The target, a bacteriocin immunity protein, poses a problem of mixed chemistry. Its largely helical binding site sets leucines, methionines and aromatic rings beside charged side chains and exposed backbone. A binder has to cover the greasy parts without stranding the polar ones.

The target's sequence: MVGMAEPNLESLIKDLYNHARHDLSEDLVAALLETAKKLPTTNEQLQAVRLSGLVNRELLLNPKHPAPELLNLARFIKREEAKYRGTATSALMYEELFKML

The starting design, a 92-residue minibinder: QQLLLLFDDKEEFKSFIKKAEKVHRKRVARGEPSKNDPTVTPFFRFFKAFLSGDHDYVDDDFDVEISDNSIILKRGDNQIVIYFLDAEDALQ

Co-folded model of the target and the binder:
């Protein structure tokens, strides 16, 4: 666990790209590069939320041995999503859960 | 069909399950039909067993794979992955 790493989105995506990109899908790698190009001039929260779908997909591809850098990025994204969505997000999660059951 | 549920740890998961069960009971009380209603009770039974440390619980209606970071529940074409970002806490 590298929980002491720089907590901002830029450092998290650089760490993931530099240390683990060979373990990642091409779609996520491309998204990391695109996000890094946009971050100096864009909203960090928006960029984090945009990565959520691809990061989640990546976790699903390797649920047993995720790269530590992927977990760090996932934790950051989860915190940013909670700030944006709050209680409404929880309600949607329950509805999606019950549809799967 | 896949659903990923991300939690920091076991305590967050426990809180989510408790609220999900309350939501389910409200749906049943309203008479709202659920296409999967007969399987929901075994699902909550599994989660209660898991949270109490029983990782060997078995149900005929779905397959379960438990690992250090995740629980994978499979039923037909559907898969639910419960993922713990802090696996050490999830295994207590």
């Amino acid at each position: 666990m590298v929980g002491m790493a720089e907590p901002n989105l830029e450092s998290l995506i650089k760490d993931l790209y530099n240390h683990a990109r060979h373990d990642l899908s091409e779609d996520l790698v491309a998204a990391l590069l695109e996000t890094a190009k946009k971050l100096p001039t864009t909203n960090e929260q928006l960029q984090a939320v945009r990565l959520s779908g691809l990061v989640n997909r990546e976790l699903l591809l390797n649920p047993k041995h995720p790269a530590p850098e992927l977990l760090n990025l996932a934790r950051f994204i989860k915190r940013e999503e909670a700030k944006y969505r709050g209680t409404a997000t929880s309600a949607l999660m329950y509805e999606e859960l019950f549809k799967m059951l | 069909q896949q659903l990923l549920l991300l939690f920091d740890d076991k305590e967050e998961f426990k809180s989510f399950i408790k609220k999900a069960e309350k939501v389910h009971r409200k749906r049943v009380a309203r008479g709202e039909p659920s296409k999967n209603d007969p399987t929901v009770t075994p699902f909550f039974r599994f989660f209660k067993a898991f949270l109490s440390g029983d990782h060997d619980y078995v149900d005929d209606d779905f397959d379960v794979e438990i690992s250090d970071n995740s629980i994978i529940l499979k039923r037909g074409d559907n898969q639910i992955v419960i993922y713990f970002l802090d696996a050490e806490d999830a295994l207590q």

All structures and binding outcomes here are computed, and none is measured in an experiment. Each trial applies its edits to the template, the best design so far.

## Trial 1: Y83Q

With Y83Q, on the binder's fourth strand, predicted binding is greatly improved. The tyrosine lies against target L59, P63, P66 and L71 and hydrogen-bonds to the P63 backbone, while glutamine keeps only L71. Elsewhere, binder S70 takes up a bond to that backbone, and binder N36 and V40 reach target F98. Removing the bulky ring may let the whole binder settle more comfortably. This design becomes the template.

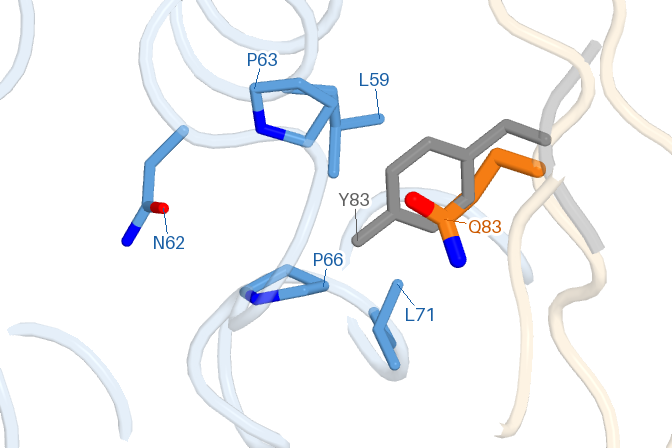
Y83Q near target L59, P63, P66 and L71, with the old side chain gray, the new one orange and target residues blue. Each close-up shows one of several predicted models, with close polar atoms joined by dashes; only those that persist from model to model count as bonds in the text.

## Trial 2: E12I+R27Q

E12I+R27Q, both in the first helix, is predicted to be very harmful. Isoleucine cannot replace E12's salt bridge to target K78, and glutamine only grazes the target F98 ring that R27 rests against. Binder N36 also lets go of the target's C-terminal end. Either edit could be responsible, and neither is kept.

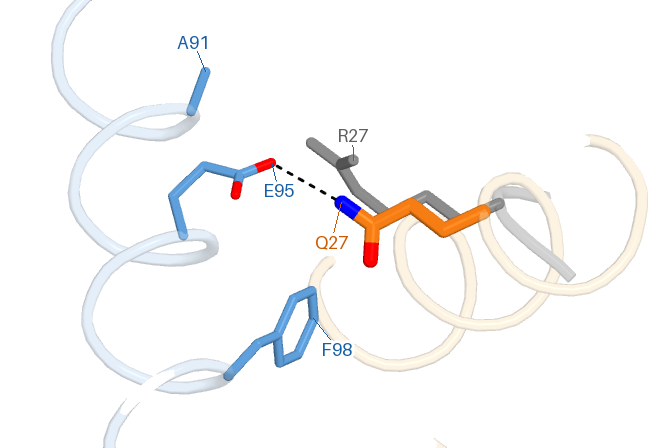
R27Q beside target A91, E95 and F98.

## Trial 3: L5M+D8E

L5M+D8E leaves predicted binding essentially unchanged, so the template stays. On the first strand, methionine meets target M93 more fully than leucine does. In the following loop, the longer acid trades a salt bridge with target K78 for one with R79 and also touches target R75. Binder N36 loses its contacts again, which suggests they are dispensable.

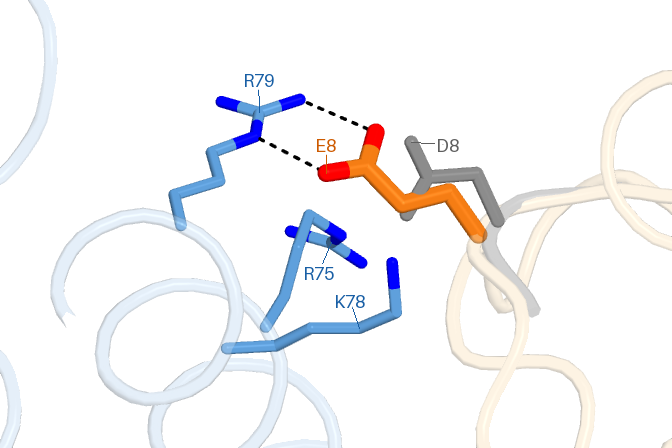
D8E among target R75, K78 and R79.

## Trial 4: F44Q+A87M

F44Q+A87M is a poorer predicted binder and is dropped. In the second helix, glutamine gives up the phenylalanine's contact with target F98, while the new methionine in the third helix merely brushes target L71. Lost aromatic packing is a plausible cause, though the edits are not separated.

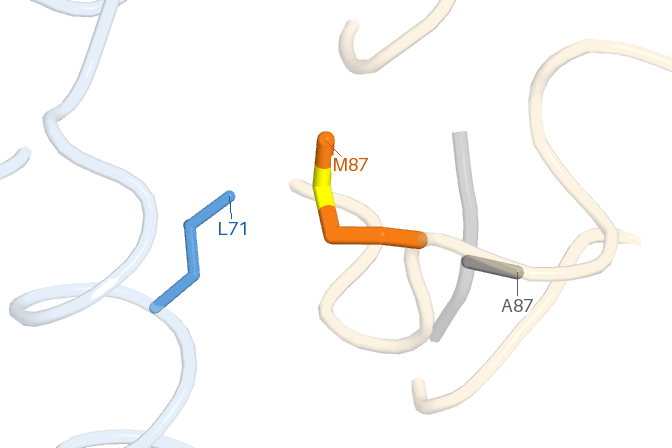
A87M next to target L71.

## Trial 5: E12W+N36D

For E12W+N36D, predicted binding is sharply reduced, and the template stands. No reliable bound arrangement emerges, so the new contacts are unknown. Tryptophan removes the charge that pairs with target K78. Aspartate lacks the side-chain hydrogen-bond donor of loop residue N36, which in the template bonds to the backbone of target F98 and K99. Either change might matter.

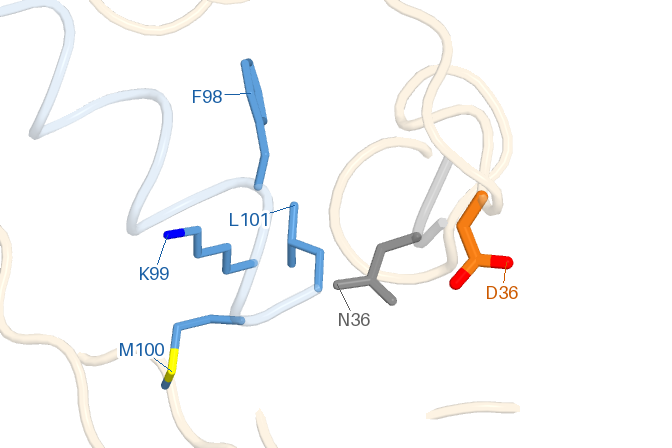
N36D near target F98, K99, M100 and L101, with the variant overlaid on the template's pose.

## Trial 6: L6R+F43Y

L6R+F43Y is predicted to be harmless, without displacing the template. Arginine turns a marginal first-strand contact into a salt bridge with target E81. In the second helix, tyrosine keeps target L101 but loses L97, which binder F47 picks up. An added salt bridge need not bring a net gain.

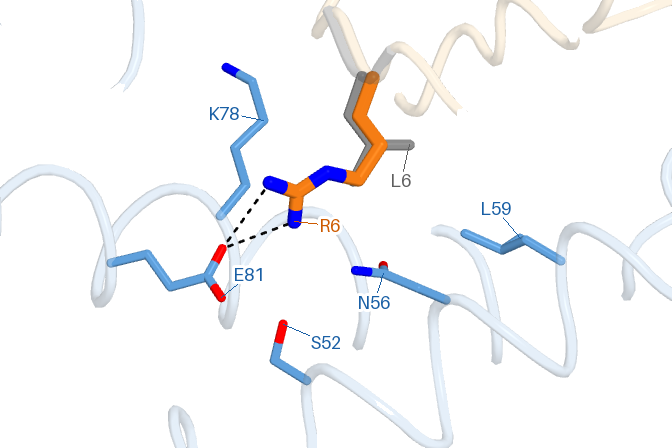
L6R with target N56, L59, K78 and E81.

## Trial 7: L3I+F7Y

L3I+F7Y, both on the first strand, gives a much poorer predicted binder and is discarded. Isoleucine retains target L97 and M100 but loses E96, and binder F16 slips off target M93. Residue 7 only skims target K78 with either ring. These modest shifts do not fully explain so large an effect.

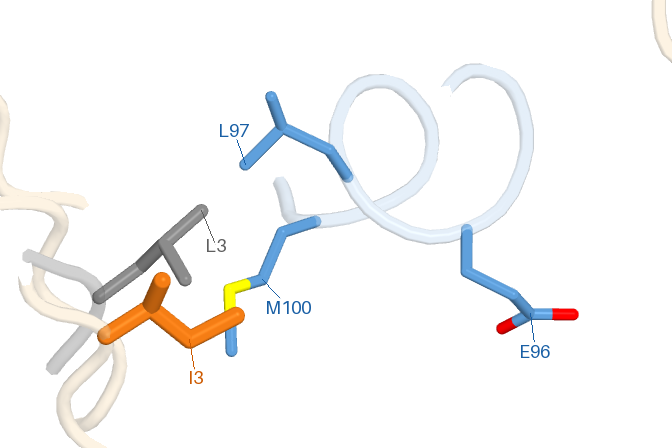
L3I against target E96, L97 and M100.

## Trial 8: V23I

After V23I, predicted binding is about the same. The larger side chain in the first helix adds target F98 to valine's contact with Y94, while binder N36 loses its hold. There seems to be room for an extra carbon but little reward for it, and the template keeps valine.

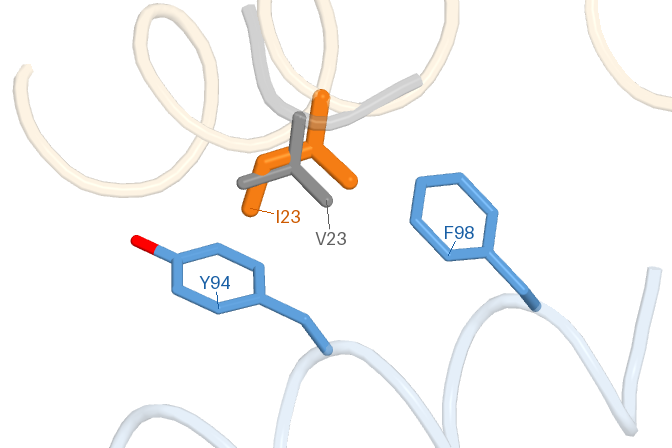
V23I beside target Y94 and F98.

## Trial 9: F43Q+I72W

F43Q+I72W is predicted to be harmful and goes no further. Glutamine keeps target L101 and bonds to the F98 backbone, but abandons L97. On the third strand, tryptophan holds target P63 but loses isoleucine's contact with K64. F43Y also gives up L97 in a neutral trial, so that loss alone is an unconvincing explanation.

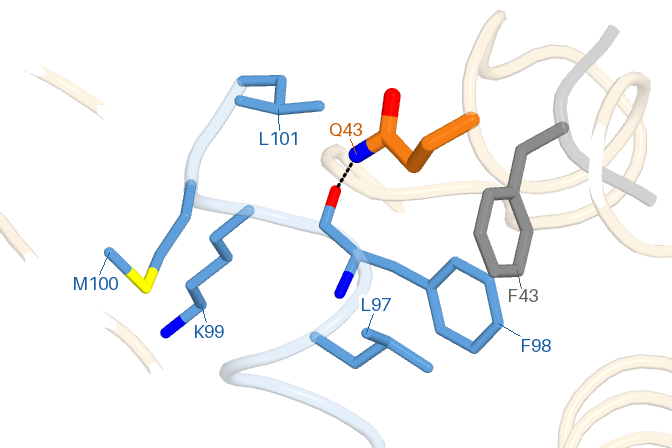
F43Q near target L97, F98 and L101.

## Trial 10: Q83L+L85P

With Q83L+L85P, predicted binding is reduced, and the template is retained. Residue 83 switches from target L71 to L59, and binder S70 loses its bond to target P63. Loop residue L85 nestles against target A74, R75 and K78 and makes a backbone hydrogen bond to R75. Proline, which has no backbone NH, keeps only a nonbonded contact with that arginine. Both edits could contribute.

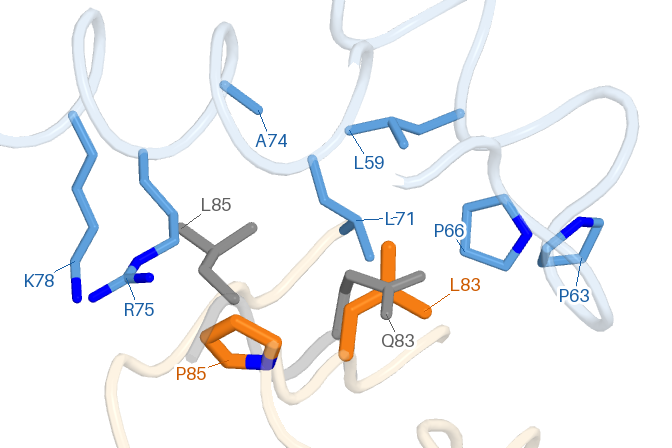
Q83L+L85P with target L59, L71, A74, R75 and K78.

## Trial 11: L3F

L3F makes a poorer predicted binder, so leucine stays. Leucine spans target E96, L97 and M100, whereas phenylalanine holds only L97. Binder F16 also comes away from target M93 and L97, and binder V23 from target Y94. The ring probably fits badly enough to disturb the first helix's packing.

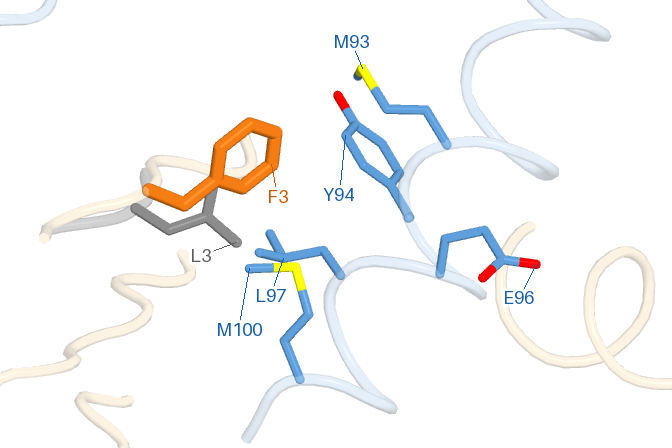
L3F among target M93, E96, L97 and M100.

## Trial 12: F7E

F7E is predicted to be severely harmful and is not adopted. The complex cannot be placed with confidence. Since F7 has only a glancing contact with target K78, the interface offers little explanation. The phenylalanine may instead support the binder's own fold, a role that a charged side chain would fill poorly.

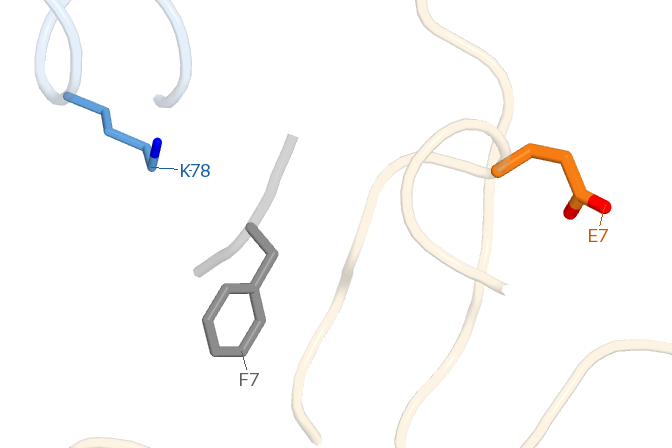
F7E near target K78, with the variant superimposed on the template's pose.

## Trial 13: L3S+L85I

Under L3S+L85I, predicted binding is heavily reduced, and both leucines remain in the template. Little serine reaches target M100 but not E96 or L97. Isoleucine still touches target R75 but loses the backbone bond, along with A74 and K78. Both hydrophobic contacts shrink together, so their shares are unknown.

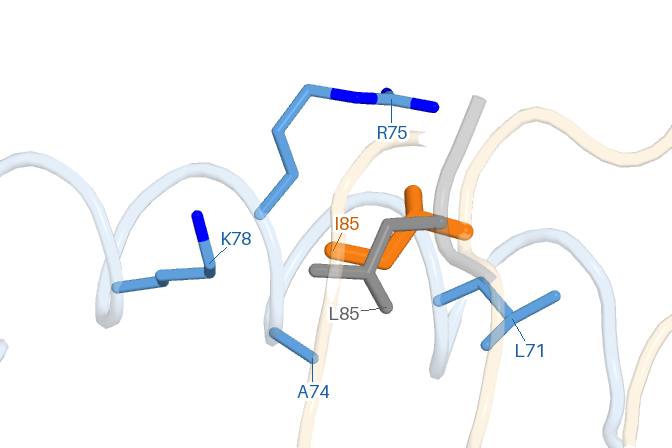
L85I beside target L71, A74, R75 and K78.

## Trial 14: Q2K+S67Y

Q2K+S67Y is a better predicted binder. Lysine lies on target L60 just as glutamine does. In a binder loop, tyrosine settles against target K64, which serine scarcely reaches, and an aromatic face suits lysine's long carbon chain. Meanwhile, binder E65 loses its salt bridge to K64, binder I72 leaves that lysine, and binder R75 loses its bond to target L101. The new packing may outweigh these losses, though neither edit is tested alone. Both enter the template.

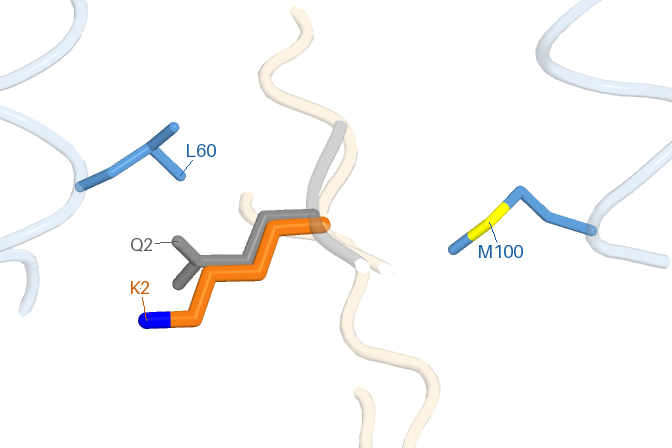
Q2K near target L60 and M100.

## Trial 15: Q1S

Q1S makes no real difference to predicted binding and is not carried forward. Glutamine and serine both touch target M100, suggesting that the binder's first residue needs no long side chain.

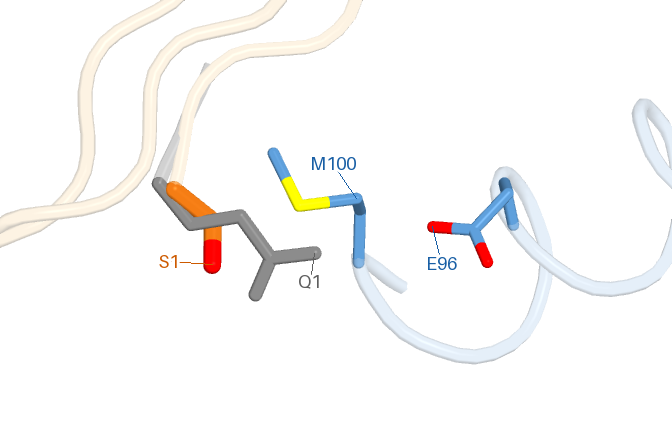
Q1S beside target E96 and M100.

## Trial 16: L3F+K19E

L3F+K19E is predicted to be harmful, leaving the template in place. This time phenylalanine keeps target L97 and M100 but again misses E96, and binder V23 and R27 lose target F98. Glutamate, in the first helix, touches target Y94 as lysine does. The result echoes L3F alone, so it says little about the charge reversal.

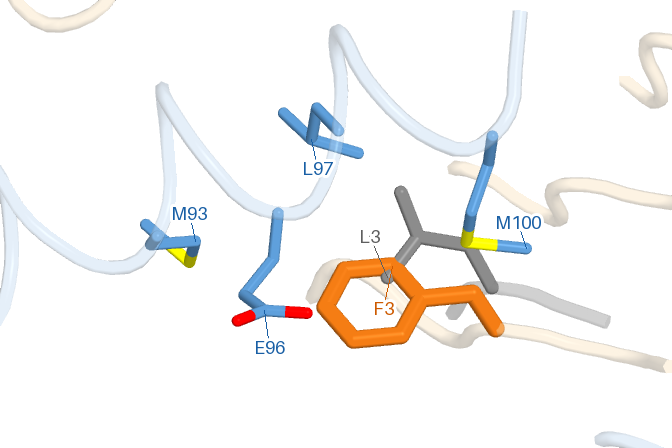
L3F with target M93, E96, L97 and M100.

## Trial 17: L73I+D86G

L73I+D86G is predicted to be harmless, and the template is kept. Third-strand residue 73 makes no lasting target contact in either form. Glycine removes loop residue D86's salt bridge to target R75, while binder L6 gains contact with target K78. That bridge appears to be optional.

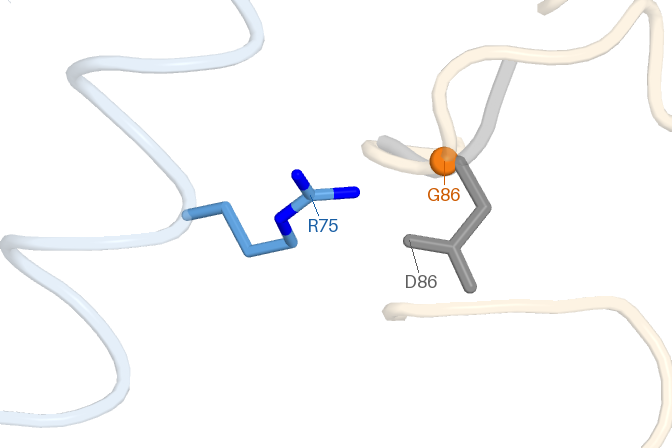
D86G next to target R75.

## Trial 18: F44R+L85F

For F44R+L85F, predicted binding is reduced, and the pair is set aside. Arginine loses F44's faint contact with target L101. Phenylalanine at 85 adds target L71 and K78 to A74 and R75, but the backbone bond to that arginine disappears, as does binder D8's salt bridge to K78. Broader contact may not repay those losses, or arginine may unsettle the second helix.

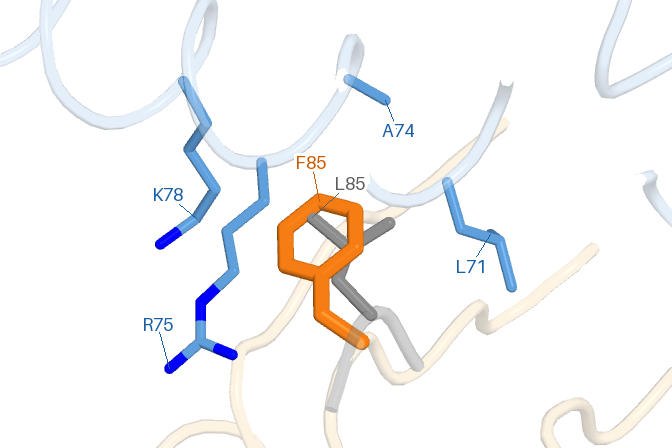
L85F against target L71, A74, R75 and K78.

## Trial 19: V40E

V40E leaves predicted binding roughly unchanged and is not retained. Neither side chain at this loop position steadily contacts the target, which probably explains why a charge is tolerated. Binder D86 loses its bridge to target R75, again at no evident cost.

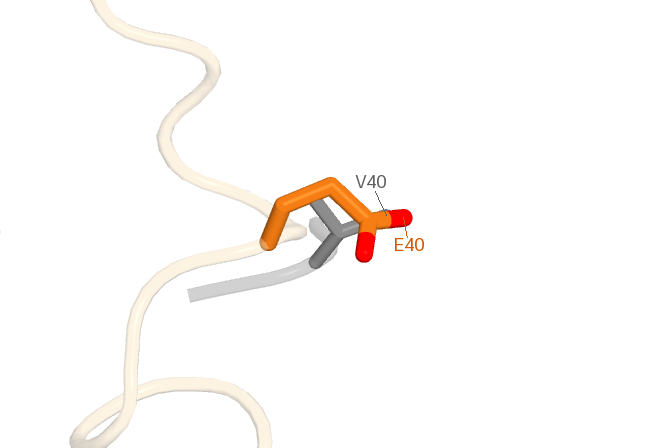
V40E, with no target residue close enough to draw.

## What this target wants

The best design carries Q2K+S67Y+Y83Q. It is a far better predicted binder than the starting design, with a confidently modelled interface.

Its sequence: QKLLLLFDDKEEFKSFIKKAEKVHRKRVARGEPSKNDPTVTPFFRFFKAFLSGDHDYVDDDFDVEIYDNSIILKRGDNQIVIQFLDAEDALQ

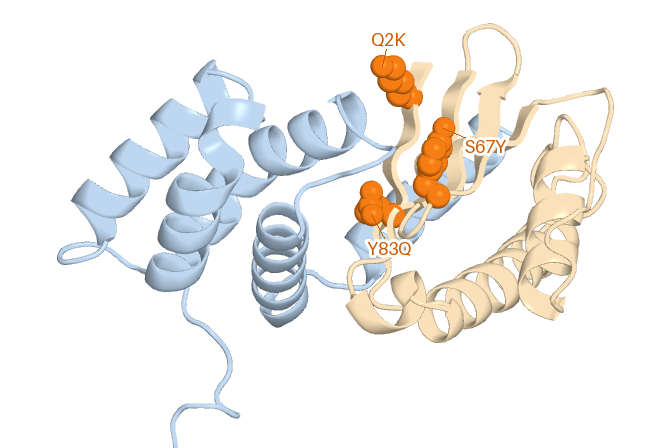
The final complex, with the target pale blue, the binder pale orange and side chains that differ from the start as orange spheres.

The predictions favor close hydrophobic cover of the target's C-terminal stretch. Binder L3 fits against target E96, L97 and M100, and every variant replacing it fares worse. Binder F16, A20, V23 and R27 together cover target M93, Y94, L97 and F98, while binder F43 meets target L101. Nearby, binder L4 covers target N56, L59 and L60.

Beside target L71, the predictions prefer glutamine to tyrosine at binder position 83, the clearest gain from a single edit. They also favor tyrosine at 67, against target K64, together with lysine at 2. Leucine at 85, with its backbone bond to target R75, and glutamate at 12, paired with target K78, look worth keeping, although both are only changed alongside other edits.

The edits to avoid, on these predictions, are phenylalanine at binder position 3, glutamate in place of F7 and, less certainly, polar replacements for F44. Binder positions 1 and 40 appear forgiving, and the salt bridges from D8 and D86 seem negotiable. Throughout, the predictions favor side chains that fit over those that simply touch more of the target.